User: Which surface of the PTS EIIB type-3 domain-containing protein does this minibinder cover?

Target: MKNILLCCAAGMSTSMLVSRMQKYAADQAIDVEINAISINELDSHLANIDCCLLGPQVKYKLAEVQQKLAPLNIPVAVIDIRDYGMMRGDKVLESALAM

Starting binder: GLKEELEILKLAKELAEFLKKEKLFRDYIEFFRVGYGLDKKEVEEIVEKLLKIFKKDPEKRVIFIVKLIKALKKGELTKEEMLEVFREIIRELQ

Modelled complex:
Amino acid sequence: MKNILLCCAAGMSTSMLVSRMQKYAADQAIDVEINAISINELDSHLANIDCCLLGPQVKYKLAEVQQKLAPLNIPVAVIDIRDYGMMRGDKVLESALAM
Amino acid sequence: GLKEELEILKLAKELAEFLKKEKLFRDYIEFFRVGYGLDKKEVEEIVEKLLKIFKKDPEKRVIFIVKLIKALKKGELTKEEMLEVFREIIRELQ
Repeated sequence: MKNILLCCAAGMSTSMLVSRMQKYAADQAIDVEINAISINELDSHLANIDCCLLGPQVKYKLAEVQQKLAPLNIPVAVIDIRDYGMMRGDKVLESALAM
Repeated sequence: GLKEELEILKLAKELAEFLKKEKLFRDYIEFFRVGYGLDKKEVEEIVEKLLKIFKKDPEKRVIFIVKLIKALKKGELTKEEMLEVFREIIRELQ
């Protein structure tokens, strides 16, 4: 089971994207756990994470998050804005799985 | 093709239902604003116009999303092109 963490700006909802990622995973029989948090909560959510996806709104924090997560061997990537806008849960999940 | 059009329509209907709540719609548009670096005041004007359109004709929310998805699928957009996509859709829906 791969544990995927999504970080977005405070007050932003990613529930639709997460729901579509979960549906794709179920349809493909892919074993994942997907959790979304505000980027401000990152330090309290580092246990049992296999990869981290950043919403475009917090892209400016990419280097900071990479530096924080590198000692834990946790890769970090920014969600493609078109994939988010089209709610391509399939593409976002496949991207996370390839990390 | 017809398969792609049906997939776009199915997605647009699901997303339109999710975005019926004004807060969620504003969050969705704000994602594009920040991602493309669009000006706050220009985007506020776009959102207010769209909300007026949807209040008068709720079915246009689906049409808006279909048009937006099609524009995004054409390729990478510049900041200026993204803003023009929103403005052109508004002109077509008014």

Advisor: A largely nonpolar patch, including target Met12, Met16, Pro56, Ile81 and Tyr84 through Met87, with polar Arg20, Gln57 and Arg82 alongside. The binder's first, second and fourth helices lie against it. Every structure and binding outcome here is computed, not measured. Each design is compared with the template, the best design so far.

User: Binder Asp27, in the second helix, grazes target Gly11, Met12 and Ser13. Would skipping D27N mean missing a better binder?

Advisor: No, predicted binding is about the same. Asparagine grazes the same loop, so the negative charge seems dispensable.

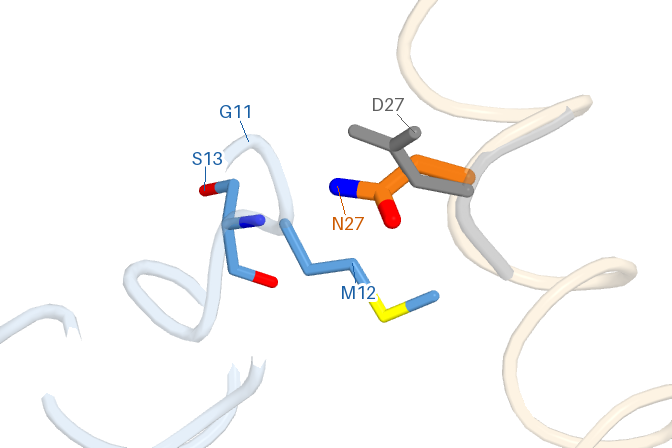
D27N beside target Gly11, Met12 and Ser13, with the old side chain gray, the new one orange and target residues blue. Here and below, any dashes link polar atoms that lie close in one sampled model; the description keeps to bonds found in a majority of the models.

User: Binder Glu76, in a loop, just reaches target Arg82. Assume E76L is introduced. Is binding predicted to drop?

Advisor: No, it is predicted to stay level. Leucine also makes only marginal contact with that arginine, which may be why the changed chemistry matters little.

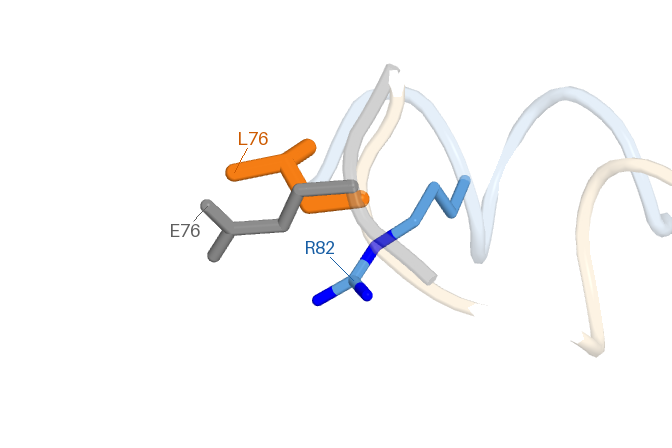
E76L beside target Arg82.

User: Binder Leu72, in the fourth helix, rests on target Gly85 and Met86. How should L72D rank against the template?

Advisor: Far below it, with no reliable predicted placement on the target. Aspartate probably pays heavily for bringing a charge into a nonpolar contact.

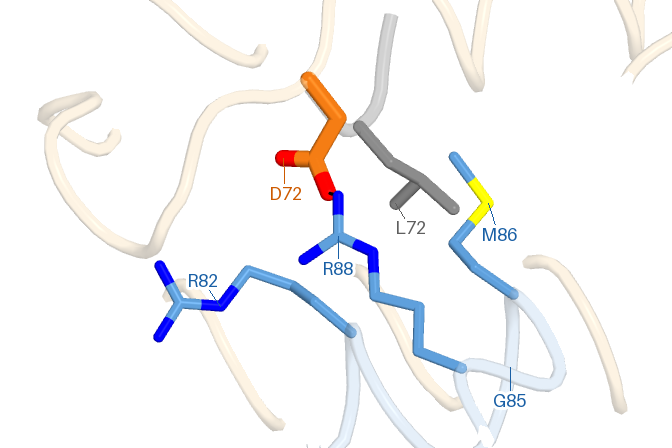
L72D with target Gly85 and Met86.

User: Binder Leu11, in the first helix, lies against target Met86. Does L11N weaken or strengthen the association?

Advisor: It strengthens the predicted association, and L11N enters the template. Asparagine hydrogen-bonds to target Arg20 and the Met86 backbone, so its amide likely satisfies polar partners that leucine cannot. Meanwhile, binder Phe31 trades contact with target Met12 for Gly85.

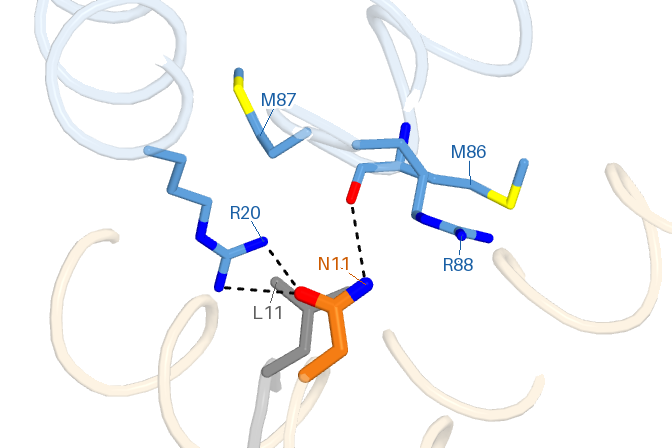
L11N with target Arg20 and Met86.

User: Binder Asp27 now only brushes target Met12. Gain, loss or no change from D27R?

Advisor: A predicted loss. The long, positive arginine merely skims target Ala10 and Met12, and these contacts do not explain the decline.

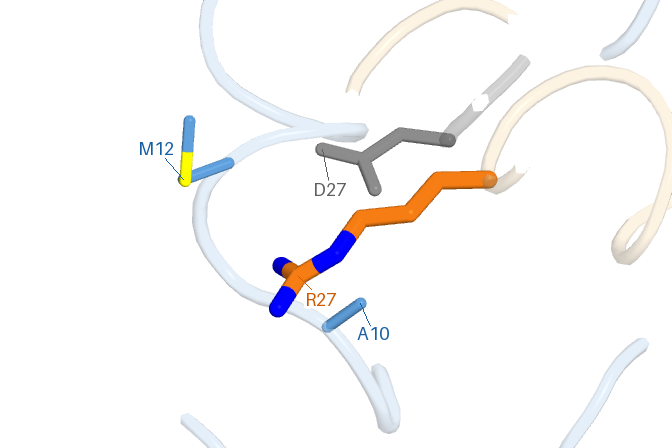
D27R beside target Ala10 and Met12.

User: Binder Phe18 contacts target Met16, binder Phe32 meets target Gly85, and binder Leu72 now rests on target Arg82 and Met86. Say whether combining F18V, F32Y and L72R raises binding.

Advisor: It doesn't; predicted binding falls sharply, with no convincing complex. Valine may cover the methionine poorly, and the new arginine could repel target Arg82, but their effects cannot be separated from the tyrosine's.

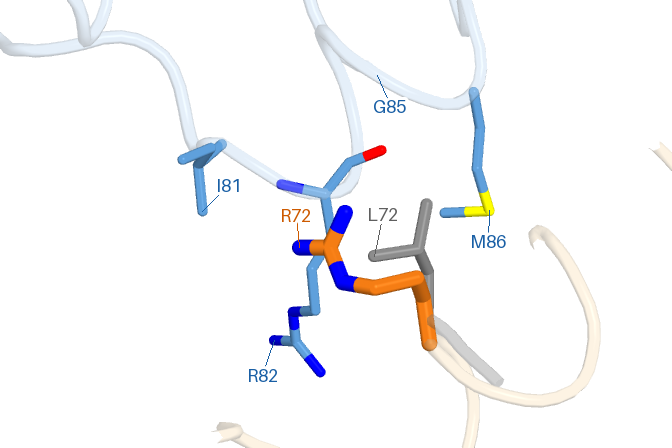
L72R overlaid on the template's pose, with target Arg82 and Met86.

User: Binder Tyr28 lies on target Gly85 and Met87 and hydrogen-bonds to that glycine's backbone. I'm tempted to drop a design combining Y28T with F18L and L72D, at the positions facing target Met16 and Met86. Would I miss a better binder?

Advisor: No, drop it; predicted binding declines steeply and the placement is uncertain. L72D is damaging alone in the starting binder and might suffice, while threonine is probably too short to keep the tyrosine's hydrogen bond.

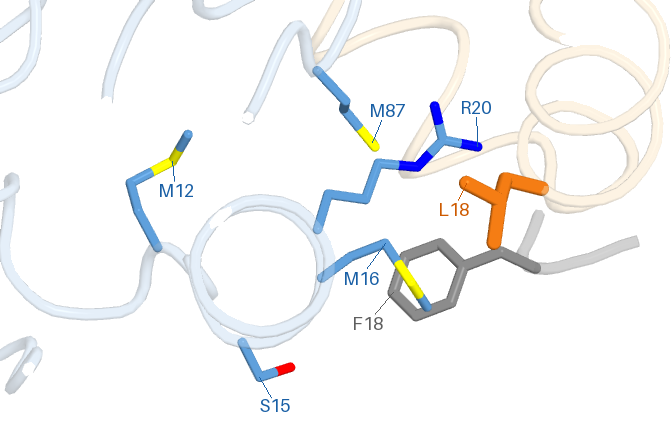
F18L with target Ser15 and Met16.

User: In the first helix, binder Glu14 forms a salt bridge with target Arg20, and binder Leu15 nestles against target Met16 and Met87. Suppose E14D and L15E come with F32Y, at the target Gly85 contact. Is binding predicted to drop?

Advisor: Yes, greatly, and no dependable complex emerges. A carboxylate against methionines looks costly, and the shorter aspartate may strain the salt bridge, though no mutation is isolated.

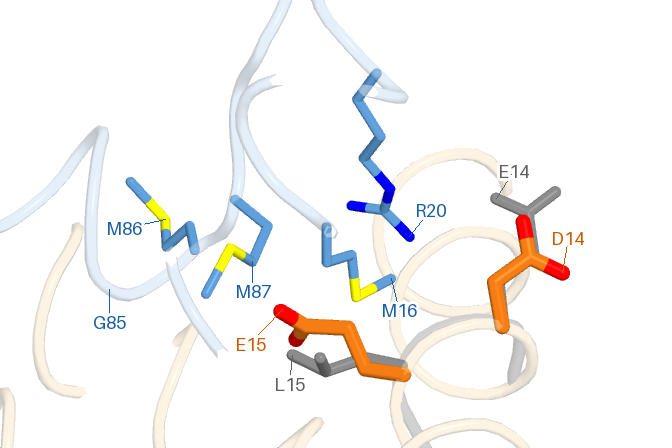
L15E and E14D overlaid on the template's pose, with target Met16, Arg20 and Met87.

User: Binder Gly35, in the second helix, scarcely meets target Ile81. Where does G35F rank?

Advisor: Far below the template in predicted binding. The ring contacts target Pro56 and Ile81, but binder Phe31 loses target Gly85 and binder Leu72 loses target Met86. The added bulk seems to disturb the existing fit.

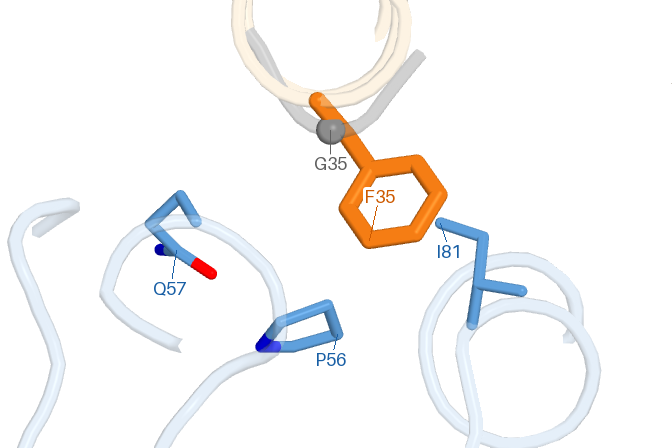
G35F with target Pro56, Gln57 and Ile81.

User: Next door, binder Val34 leans on target Gln57. Does V34Q weaken or strengthen the association?

Advisor: It is predicted to strengthen it, so V34Q joins L11N in the template. Glutamine leans on the same residue. A polar side chain may suit that neighbor, but no new contact explains the gain.

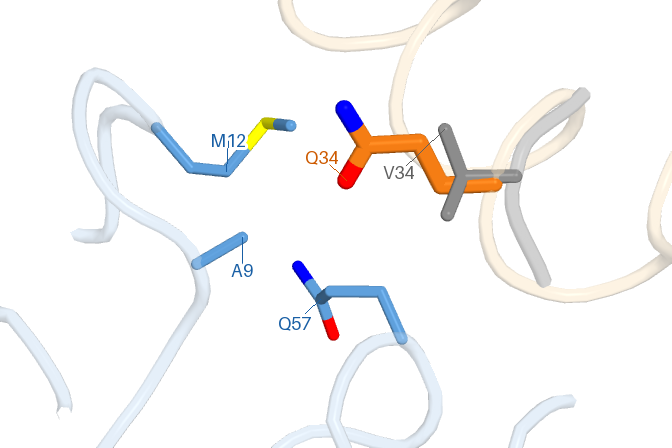
V34Q with target Met12 and Gln57.

User: Binder Phe31 sits against target Pro56, Gln57, Ile81, Tyr84 and Gly85. Binder Leu15 meets target Met16 and Met87, and binder Lys73 touches target Met86 near the like-charged Arg88. Gain, loss or no change from L15D, F31E and K73Q together?

Advisor: A large predicted loss, with no trustworthy arrangement of the chains. Placing acids on nonpolar surfaces probably outweighs any relief of repulsion from removing the lysine.

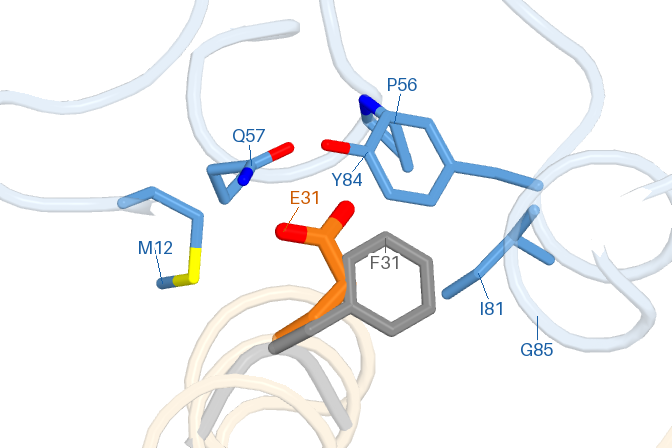
F31E overlaid on the template's pose, with target Pro56, Ile81 and Tyr84.

User: Binder Leu15 and Phe18 share target Met16, while binder Glu30 grazes target Met12. Say whether L15Y with F18L and E30K raises binding.

Advisor: It doesn't; modelled binding is much weaker, and the binder has no clear placement. Tyrosine might crowd the methionine while leucine covers less of it, although the charge reversal could also contribute.

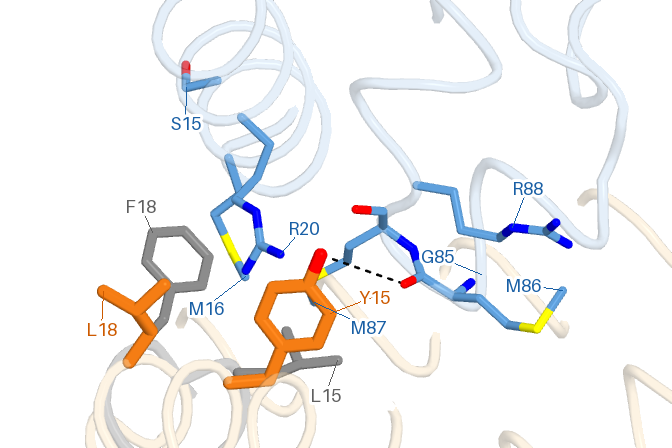
L15Y and F18L with target Met16 and Met87.

User: Binder Glu76 still only skims target Arg82. Would leaving out E76F mean missing a better binder?

Advisor: No, leave it out; predicted binding declines sharply. Phenylalanine finds no stable contact, the binder shifts, and its Phe31 and Leu72 lose target Gly85 and Arg82, respectively. The ring may unsettle the interface indirectly.

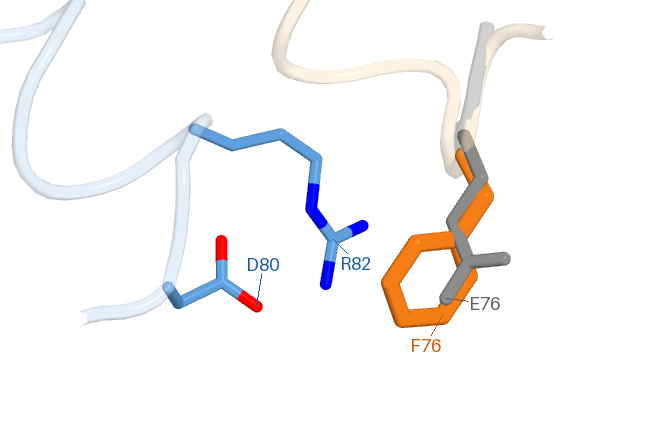
E76F with target Asp80 and Arg82.

User: Assume F31V is introduced, removing the binder's ring from the patch around target Pro56, Ile81 and Tyr84. Is binding predicted to drop?

Advisor: No, it is expected to stay level, and the template stands. Valine keeps only target Pro56 and Tyr84, but binder Lys23 hydrogen-bonds to the target Gly11 backbone and binder Leu72 gains target Gly85, perhaps compensating.

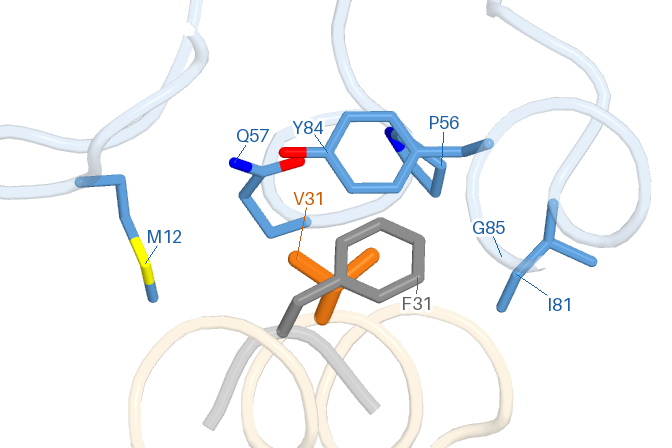
F31V with target Pro56, Ile81 and Tyr84.

User: Binder Asp27 brushes the target's Met12 loop, binder Ile69 rests on target Met86, and binder Glu76 skims target Arg82. How does a design with D27E, I69V and E76D rank?

Advisor: Far below the template in the predictions. The binder shifts: its Glu27 grazes target Ser13 and Met16, its Val69 meets target Arg82 and Met86, and its Asp76 and Glu7 form salt bridges with target Lys59 and Arg88, respectively. However, binder Asn11 loses its hydrogen bonds to the target, which may outweigh those additions.

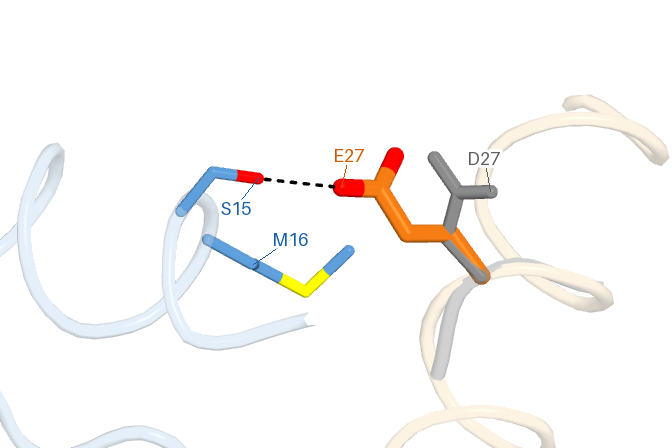
D27E with target Ser15 and Met16, the template overlaid on the new pose.

User: Binder Gly75, in the loop, lightly touches target Arg82. Does G75N weaken or strengthen the association?

Advisor: It greatly weakens the modelled association. Asparagine holds no steady contact, and binder Leu72 loses target Met86. The loop may need a backbone shape that glycine adopts more easily.

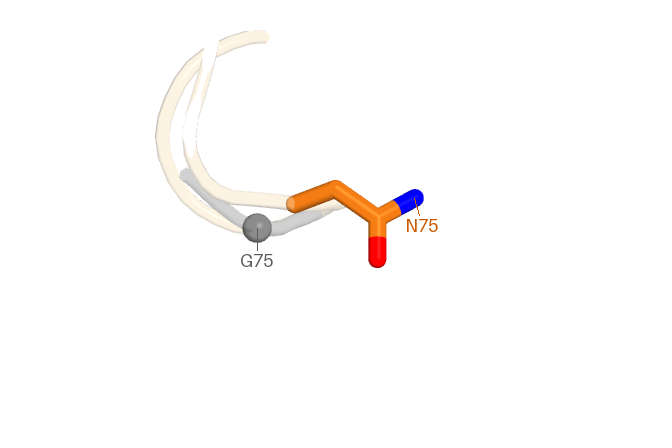
G75N, with the template overlaid on the new pose.

User: Back to binder Asp27, at the fringe of target Gly11, Met12 and Ser13. Gain, loss or no change from D27Y?

Advisor: A large computed loss. Tyrosine settles on target Met12, but binder Phe31 loses target Ile81 and Gly85. Together with D27R, this suggests that large side chains fit poorly here.

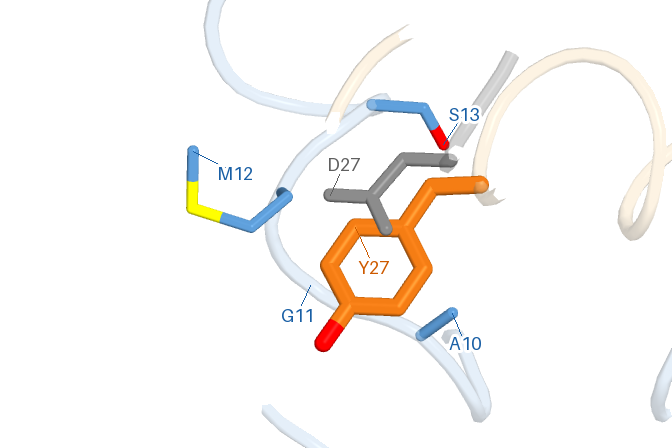
D27Y with target Gly11, Met12 and Ser13.

User: Binder Leu15 lies against target Met16 and Met87. Say whether L15I raises binding.

Advisor: It doesn't; predicted binding is flat, so leucine stays. Isoleucine touches both methionines, probably because its size and nonpolar character are similar. A backbone hydrogen bond from binder Asn11 to target Arg20 disappears without evident cost.

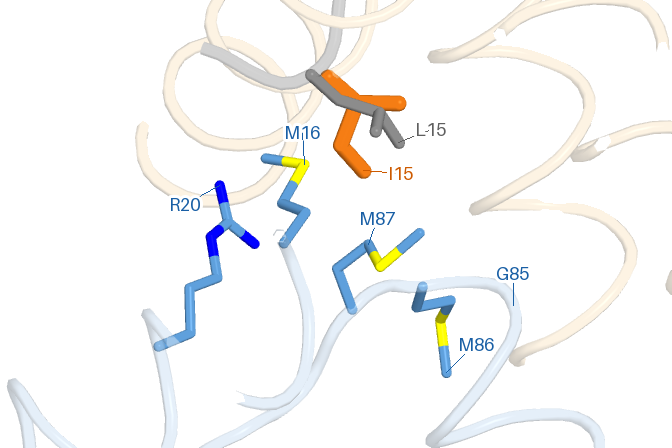
L15I with target Met16 and Met87.

User: Binder Leu15 contacts those methionines, binder Phe31 covers the target's Pro56 patch, and binder Gln34 meets target Gln57. Would dropping the combination of L15I, F31V and Q34V mean missing a better binder?

Advisor: Yes, keep it; it is predicted to bind better and becomes the template. Binder Ile15 adds target Met86, binder Val31 meets target Pro56, Ile81 and Tyr84, and binder Val34 retains target Gln57. Binder Lys23 also hydrogen-bonds to the target Gly11 backbone, and binder Phe32 gains target Ile81. Since L15I and F31V are each neutral and Q34V undoes a favorable mutation, the benefit seems to depend on their combination.

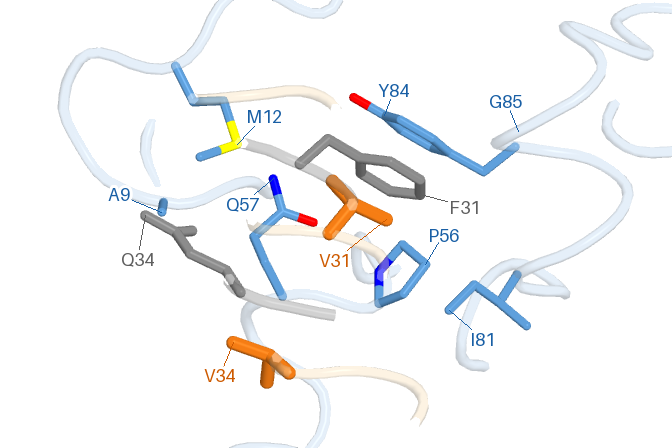
F31V and Q34V with target Pro56, Gln57, Ile81 and Tyr84.

User: Which design is best overall?

Advisor: That one, with predicted binding far above the start. It carries L11N, L15I and F31V, with position 34 back to valine.

Final binder: GLKEELEILKNAKEIAEFLKKEKLFRDYIEVFRVGYGLDKKEVEEIVEKLLKIFKKDPEKRVIFIVKLIKALKKGELTKEEMLEVFREIIRELQ

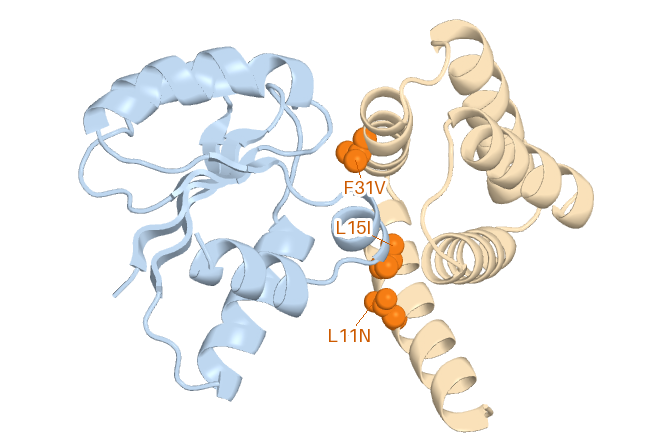
The final complex, with the target pale blue, the binder pale orange and side chains that differ from the start as orange spheres.

User: What does this target want from a binder?

Advisor: The predictions favor nonpolar cover for target Met16, Met86 and Met87, supplied by binder Ile15, Phe18, Ile69 and Leu72, with the clearest evidence for Leu72. Binder Val31, Phe32 and Tyr36 cover the area around target Ile81, and position 31 needs no ring.

The favored polar contacts pair binder Asn11 and Glu14 with target Arg20, while binder Asn11, Lys23 and Tyr28 hydrogen-bond to the target's backbone. Binder position 34 accepts glutamine or valine, depending on the accompanying mutations.

On the binder, the predictions disfavor charge at position 72 and, less certainly, at 15 and 31, where it appears only in combinations. They also argue against bulk at 27 and 35, phenylalanine at 76, and replacing Gly75. A new contact tends not to pay when it displaces the packing already there.